The binder covers a helical surface of FlhD, a flagellar transcriptional regulator from Ralstonia pickettii, where a hydrophobic patch lies between acidic side chains and a lysine. All structures and binding outcomes here came from computer prediction, and none was measured.

Target: MDTQDIVSEISELNLTYLMLAQQMLAKDRDAALFRLGISEELADILLTMSPAQIVKLASTNMMLCRFRFDDHAILGLVTQPHRDKGLQQSQMSILLARQAVEQIS

Starting antibody Fv: VH: QVQLVQSGAEVKKPGSSVKVSCKASGGTYSHLIIHWVRQAPGQGLEWMGIIYSFYDEAYYNQRFKGRVTITADESTSTAYMELSSLRSEDTAVYYCARTKLGPGSAGVLNVWGQGTLVTVSS VL: DIVMTQTPLSLSVTPGQPASISCRSSQSVVDDDGDTYLHWYLQKPGQSPQLLIYEVSNRASGVPDRFSGSGSGTDFTLKISRVEAEDVGVYYCMQSVQTPYTFGQGTKLEIK

Computed backbone of the complex, before any changes:
């Protein structure tokens, strides 16, 4: 995969992410805010964007989504061998719910 | 690779309708962003409209308002353009086209179907 | 609607010589972010159009470097440094800054 293909794949991933985010917000705002980890201000902006605006925002060489994890504690929980995978998921959900909500810019 | 394959040529009488299909293949996406462009014999290109299948939203060139309907079916990866109340000046090749997205390429038509000739004659 | 005007409408060129096509828009094709949505397409005889240049000066994949685009605001130019037989066809400029998207009338390039 050459550089041009990678950059195109980044843009397509951004498009899929933004379209899904809009759909989630339109269907259940509170659940979407929790799952996306975004501020209410950013959510309101996303909901007002037209399809053409979404496509333009997606058309960049930078990924718009990033790791929601902010430190090694969360990654340590996921990479450790565990007998109790249900507990591991619960611990991750608790840690993510306590992270600061991502702000516009 | 992503390809757009259109339905075959059609001969129609004035006052009837035509529906041209455009099937996207070779890609991995379920959503379609498809433009329709026509070209009358010996003439230039004319943009007719666009469908965003994920949103189920179409936008039209006002010149065709009321006569053109653009739709899409994500389950078959197929877009459709229907032109009603056909006149002889609607004789043209009808193309579908899409954007393979990349930086700065929003609104760019970089993948084209083979074209569908629609002939309207008495 | 933004009107796109191409000159010349027909061009006959000896192989190996340069060619230049002008495109003028009736209003700016630059959006609020400063991006210029002016593109060039080539339609070879009997074929569908194909993208040649996007956003003024970016060559599409597989387009030889003898093709170049330039311009700003409302005035744009496509240049072919050395015309080859395979370059025969009709060249269209297009704006995609606002709907309806509009094309120029086309410039037919022939080998003399």
């Amino acid at each position: 995969m050459d550089t041009q293909d990678i950059v195109s794949e980044i843009s397509e991933l951004n498009l899929t992410y933004l379209m899904l985010a809009q759909q989630m917000l339109a269907k259940d705002r509170d659940a979407a805010l929790f799952r996306l980890g975004i501020s209410e201000e950013l959510a309101d902006i996303l909901l007002t964007m037209s399809p053409a605006q979404i496509v333009k925002l997606a058309s960049t060489n930078m990924m718009l989504c990033r790791f929601r994890f902010d430190d090694h504690a969360i990654l340590g929980l996921v990479t450790q061998p565990h007998r109790d995978k249900g507990l591991q998921q619960s611990q991750m959900s608790i840690l993510l719910a306590r992270q600061a909500v991502e702000q516009i810019s | 690779q992503v390809q757009l394959v259109q339905s075959g040529a059609e001969v129609k009488k004035p006052g009837s309708s035509v529906k041209v299909s455009c099937k996207a293949s070779g890609g991995t996406y379920s959503h379609l962003i498809i433009h329709w462009v026509r070209q009358a014999p010996g003439q230039g290109l004319e943009w007719m409209g666009i469908i965003y299948s994920f949103y189920d939203e179409a936008y039209y060139n006002q010149r065709f308002k009321g006569r053109v309907t653009i739709t899409a079916d994500e389950s078959t990866s197929t877009a459709y353009m229907e032109l009603s109340s056909l006149r002889s000046e609607d004789t043209a090749v009808y193309y579908c086209a899409r954007t393979k997205l990349g930086p700065g390429s929003a609104g760019v038509l970089n993948v084209w179907g083979q074209g569908t000739l629609v002939t309207v004659s008495s | 609607d933004i009107v796109m005007t191409q000159t010349p409408l027909s061009l006959s060129v000896t192989p190996g010589q340069p060619a230049s096509i002008s495109c003028r828009s009736s209003q700016s094709v630059v959006d609020d972010d400063g991006d210029t949505y002016l593109h060039w397409y080539l339609q070879k005889p009997g074929q569908s159009p194909q993208l040649l240049i996007y956003e003024v000066s970016n060559r599409a994949s597989g387009v030889p470097d003898r093709f170049s685009g330039s311009g700003s605001g409302t005035d744009f130019t496509l240049k072919i440094s050395r015309v080859e037989a395979e370059d025969v066809g009709v060249y269209y400029c297009m704006q995609s800054v606002q709907t309806p998207y509009t094309f120029g009338q086309g410039t037919k390039l022939e080998i003399k």

Numbering runs sequentially along each chain, without an antibody scheme. At the start, the heavy loops lay across target E12, L15, M19, P51 and V55, while light D31, D33 and D35 formed salt bridges with target K56. Each mutant was built from the current lead and compared with it.

## Heavy P103Q, light T99I

Heavy P103, in CDR-H3, rested against target V7, T60 and N61, while light T99 had no steady partner. Predicted affinity held level, and neither edit was kept. The glutamine hydrogen-bonded to target Q4 and S8, perhaps an even trade for proline's packing.

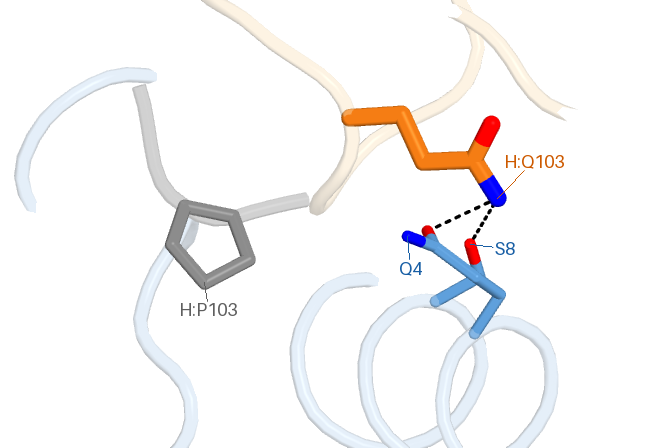
Heavy P103Q near target Q4 and S8, with the old side chain gray, the new orange and target residues blue. Throughout, dashed lines are the polar contacts of just the one model drawn; the text follows the consensus of the predictions, so the two can differ.

## Heavy Y52V/L101S/A106E

Heavy Y52 touched target P51 and V55, heavy L101 lay along target S11, E12 and L15, and heavy A106 met target V55. The mutant ranked far worse and could not be placed reliably. Shrinking large side chains and adding charge beside a hydrophobic patch probably undermined the interface, though no edit was isolated.

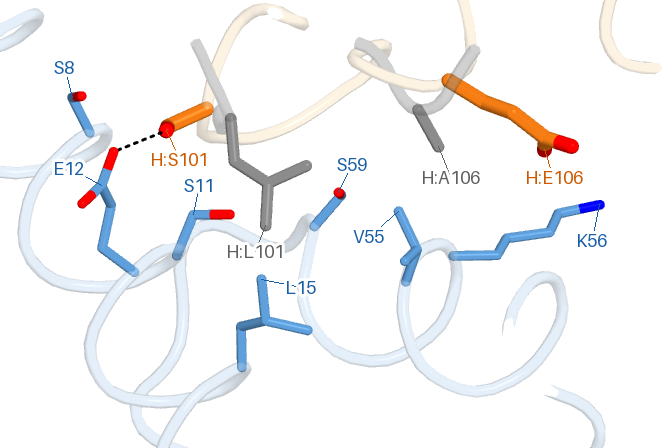
Heavy L101S/A106E among target S11, E12, L15 and V55.

## Heavy H31R

Heavy H31, in CDR-H1, leaned on target L15 and M19. Arginine was predicted to be tolerated but was not adopted. It touched only M19, finding no partner for its charge.

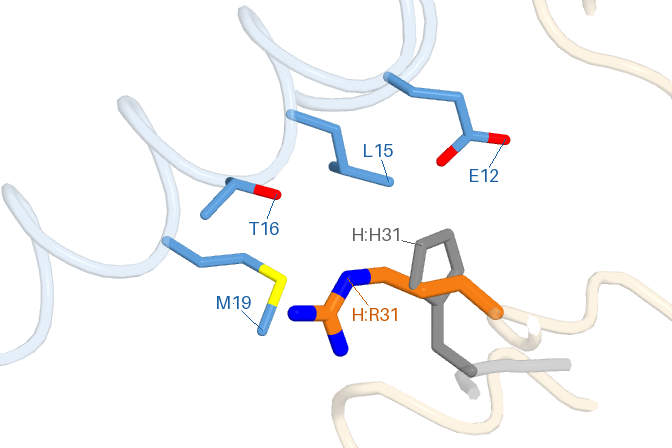
Heavy H31R beside target E12, L15, T16 and M19.

## Light V29L

Light V29 made no lasting contact with the target. Predicted affinity fell with leucine, and no dependable pose emerged. Direct contacts do not explain this; valine may support the CDR-L1 loop that faces target K56.

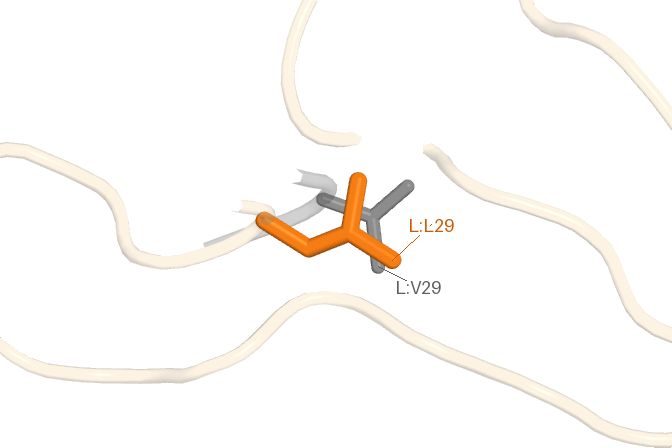
Light V29L, with no target residue near enough to draw.

## Heavy G102Q, light Y37W

Heavy G102 grazed target S11 and S59, and light Y37 brushed target K56. The pair ranked slightly better and became the current lead. Glutamine settled against target S8 and tryptophan against K56, so extra packing at either site may have helped.

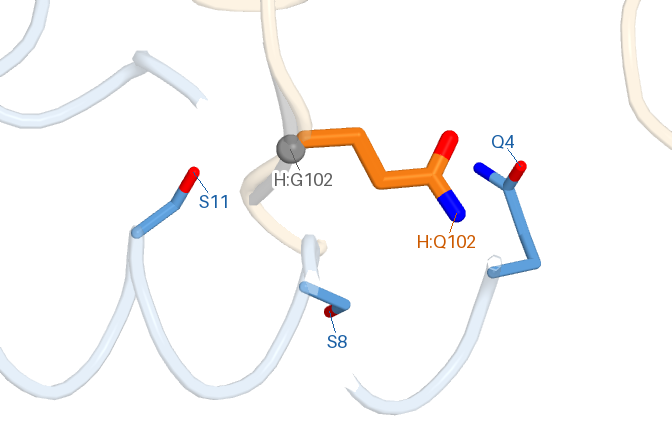
Heavy G102Q near target Q4, S8 and S11.

## Heavy Q102G/P103Q

Heavy Q102 touched target S8, and its proline neighbor covered target V7, T60 and N61. Replacing both was predicted to diminish binding. Glycine's backbone bonded to target Q4 and S11 and the new glutamine met Q4, apparently too little to offset the lost packing.

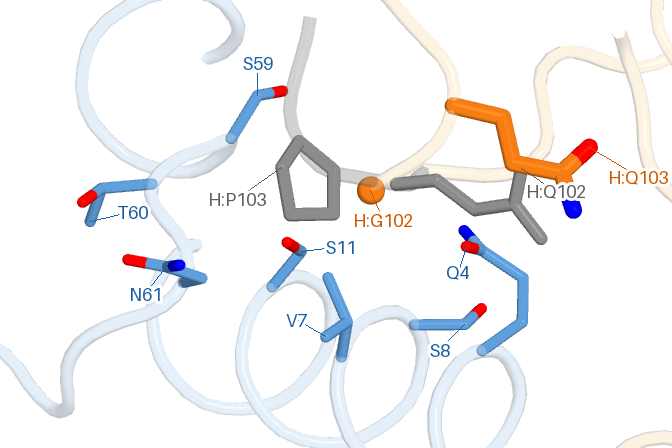
Heavy Q102G/P103Q among target Q4, V7, S8, S11, T60 and N61.

## Heavy H31R, revisited

In the current lead, heavy H31 still contacted target L15 and M19. The mutant ranked about the same and was set aside. Arginine kept L15 and hydrogen-bonded to target T16, but heavy L101 lost its backbone bond to target E12, possibly cancelling the gain.

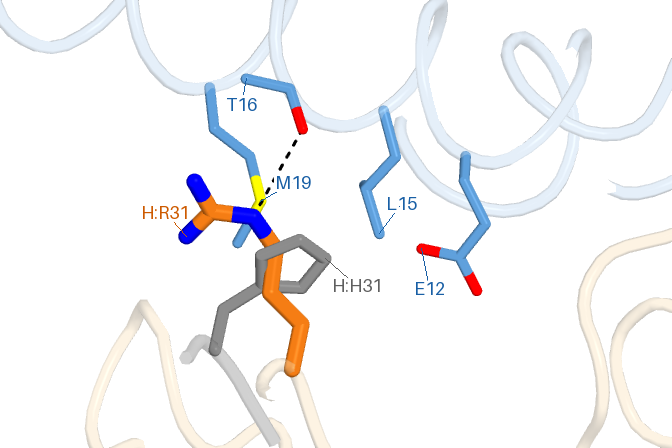
Heavy H31R with target E12, L15, T16 and M19.

## Heavy F54I/E57V/Q102A

Heavy F54 sat on target M19, heavy E57 skimmed target P51, and heavy Q102 met target S8. These edits were predicted to be tolerated, leaving the current lead in place. In a shifted pose, isoleucine and valine shared M19 and alanine's backbone bonded to target S59. Losses elsewhere, including heavy Y55's bond to target Q22, may have balanced this.

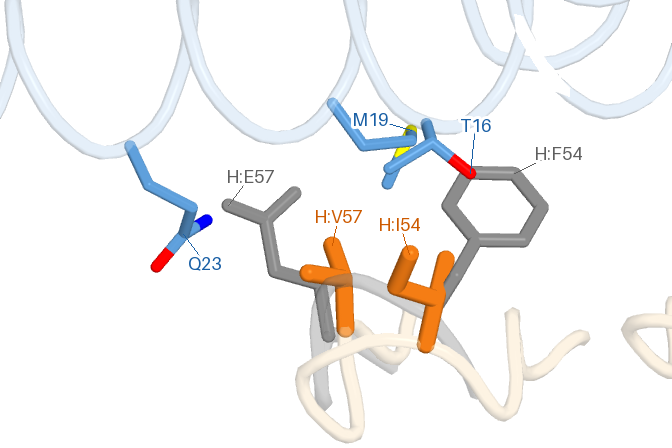
Heavy F54I/E57V near target T16, M19 and Q23.

## Heavy Y29H/Q102T/A106Q

Heavy Y29 engaged target E9 and E12, heavy Q102 touched target S8, and heavy A106 nestled against target V55 and K56. The combination was predicted to be damaging. Threonine retained S8, but histidine disengaged and the new glutamine only grazed K56. Either loss could have mattered.

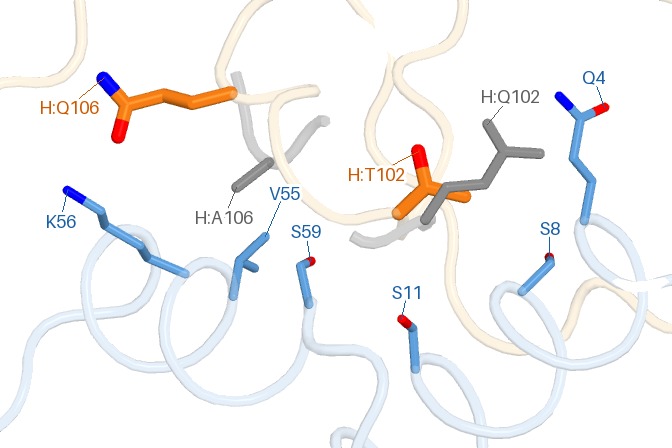
Heavy Q102T/A106Q near target S8, V55 and K56.

## Heavy H31S/P103L, light W37E

Heavy H31 covered target L15 and M19, heavy P103 met target V7, T60 and N61, and light W37 flanked target K56. Predicted affinity fell. Serine hydrogen-bonded to target E12 and glutamate paired with K56, while leucine found no stable contact. The polar gains seemingly could not replace the packing.

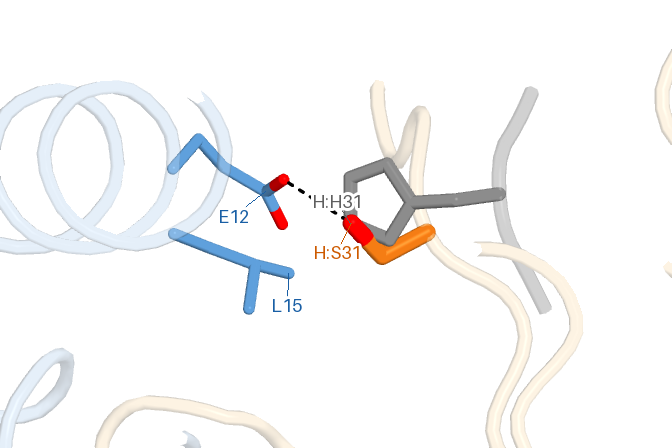
Heavy H31S beside target E12 and L15.

## Heavy Q102G, light W37Y/T99I

Heavy Q102 and light W37 touched target S8 and K56 respectively, while light T99 had no regular contact. The ranking hardly moved, so the current lead stayed. Tyrosine hydrogen-bonded to K56, perhaps compensating for glycine's faint contacts, and isoleucine remained unengaged.

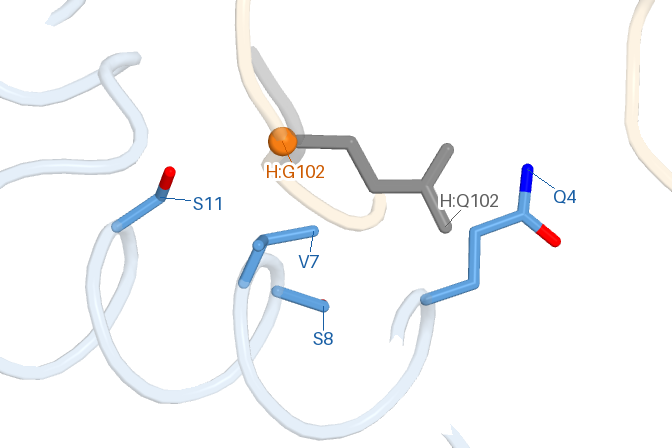
Heavy Q102G near target Q4, V7, S8 and S11.

## Heavy Y29F/K100R/Q102G

Heavy Y29 bonded to target E9 and lay on E12, heavy K100 brushed target S8 and E12, and heavy Q102 touched S8. With predicted affinity essentially unchanged, the edits were dropped. Phenylalanine met target E12 and L13, and arginine's salt bridge to target D5 may have made up for the missing tyrosine hydroxyl.

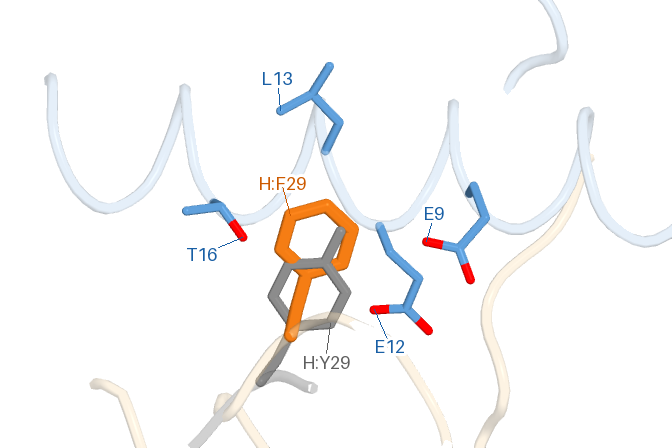
Heavy Y29F beside target E9, E12, L13 and T16.

## Heavy H31R/N110H, light W37Y

Heavy H31 rested on target L15 and M19, heavy N110 lacked a steady partner, and light W37 touched target K56. This mutant was predicted to boost binding and became the current lead.

Arginine now formed a salt bridge with target E12, hydrogen-bonded to its backbone and to T16, and lay against L15, using both its charged tip and its long stem. Tyrosine bonded to K56, while heavy H110 made no lasting contact. Since heavy H31R alone had been neutral, the gain probably depended on the accompanying edits.

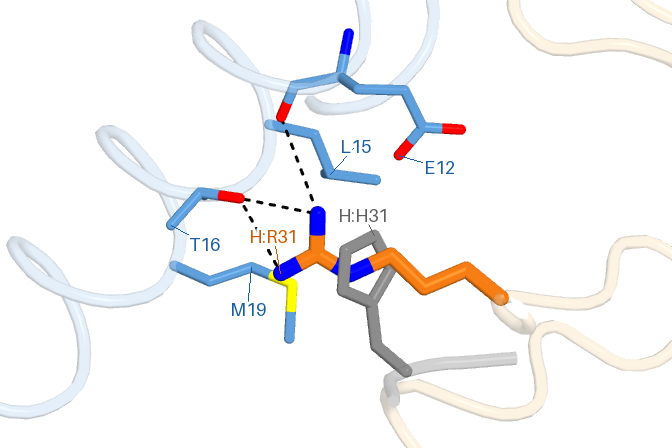
Heavy H31R among target E12, L15, T16 and M19.

## Heavy Q102G

Heavy Q102 now hydrogen-bonded to target Q4. Glycine ranked about equally and was not kept. Its backbone bonded to target S59, suggesting that the side chain was dispensable.

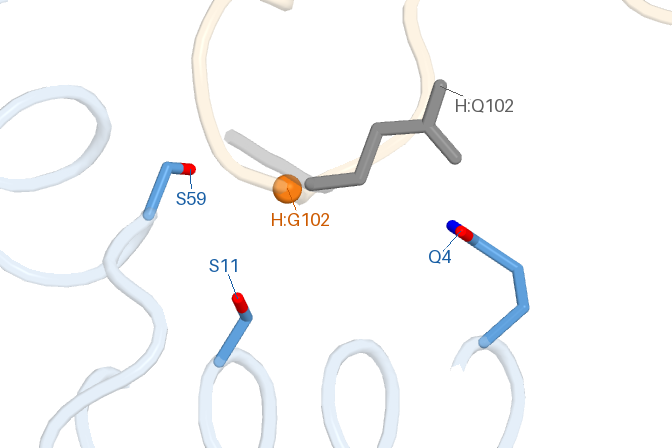
Heavy Q102G near target Q4, S11 and S59.

## Heavy P103F

Heavy P103 sat against target V7, S59 and T60. Phenylalanine was predicted to be tolerated, without displacing the current lead. The ring merely brushed target Q4, so the contacts do not explain why losing proline's packing cost so little.

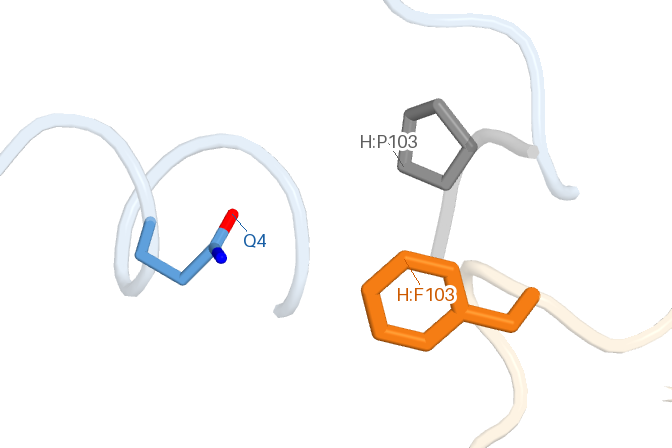
Heavy P103F beside target Q4.

## Heavy S30N/Q102G/P103F

Heavy S30 had no consistent contact, heavy Q102 bonded to target Q4, and heavy P103 touched target V7, S59 and T60. Predicted affinity rose, making this the current lead. Glycine's backbone bonded to S59, phenylalanine settled on Q4 and V7, and asparagine stayed unengaged.

Both CDR-H3 edits had been neutral separately, so glycine's flexibility may have let the ring seat itself. An indirect contribution from heavy S30N remained possible.

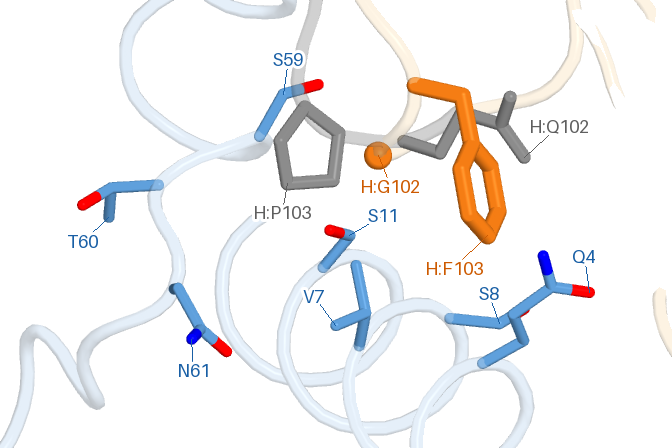
Heavy Q102G/P103F among target Q4, V7, S59 and T60.

## Heavy Y29K

Heavy Y29 hydrogen-bonded to target E9 and leaned on E12. Lysine was predicted to be slightly advantageous and was carried forward. It preserved the E12 packing and formed a salt bridge with E9, likely a better match for this acidic stretch.

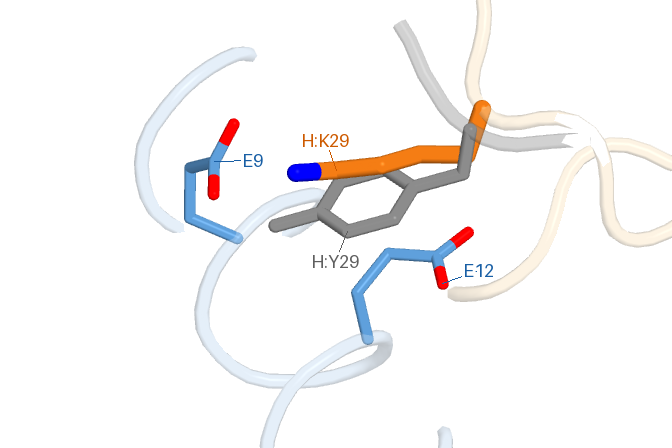
Heavy Y29K beside target E9 and E12.

## Heavy K29F/F103Q/L109M

Heavy K29 paired with target E9, heavy F103 covered target Q4 and V7, and heavy L109 had no steady contact. The mutant ranked worse. The new phenylalanine touched target E12 but offered no salt bridge, glutamine only skimmed Q4, and heavy L101 slipped off target S11 and L15. Any of these losses could have contributed.

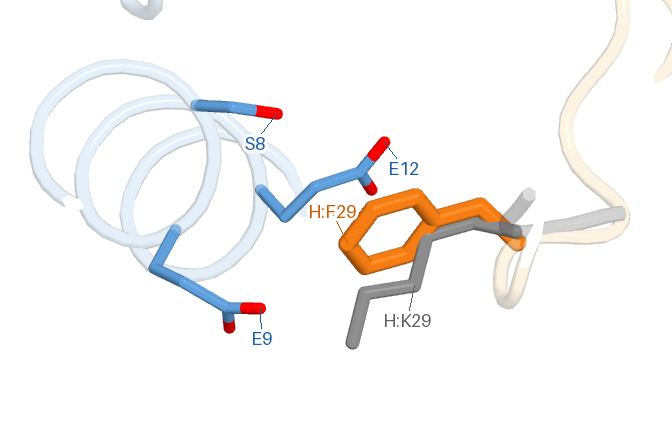
Heavy K29F near target S8, E9 and E12.

## What this surface favors

The best design was the lead produced by heavy Y29K. It carried heavy Y29K/S30N/H31R/P103F/N110H with the original light chain and ranked far better than the start, with a moderately confident predicted interface.

Final design: VH: QVQLVQSGAEVKKPGSSVKVSCKASGGTKNRLIIHWVRQAPGQGLEWMGIIYSFYDEAYYNQRFKGRVTITADESTSTAYMELSSLRSEDTAVYYCARTKLGFGSAGVLHVWGQGTLVTVSS VL: DIVMTQTPLSLSVTPGQPASISCRSSQSVVDDDGDTYLHWYLQKPGQSPQLLIYEVSNRASGVPDRFSGSGSGTDFTLKISRVEAEDVGVYYCMQSVQTPYTFGQGTKLEIK

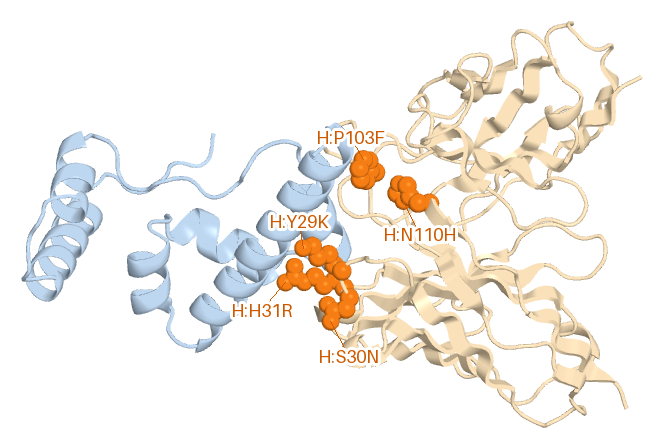
The final complex, with the target pale blue, the binder pale orange and side chains that differ from the start as orange spheres.

The predictions favor a hydrophobic center: aromatic heavy Y52, F54 and Y55, aliphatic heavy L101 and small heavy A106 over target L15, M19, P51 and V55. Around it, they favor complementary charge. Heavy K29 and R31 face target E9 and E12, while light D31, D33 and D35 surround target K56, joined by a hydrogen bond from light Y37. Near target Q4 and V7, they favor flexible heavy G102 beside aromatic F103, although this pair, like heavy R31, gained only alongside other edits.

They disfavor combinations that shrink the central side chains, put larger polar residues at heavy 106 or give up packing at several sites for polar contacts. They also argue for keeping light V29, where even leucine lowered predicted affinity.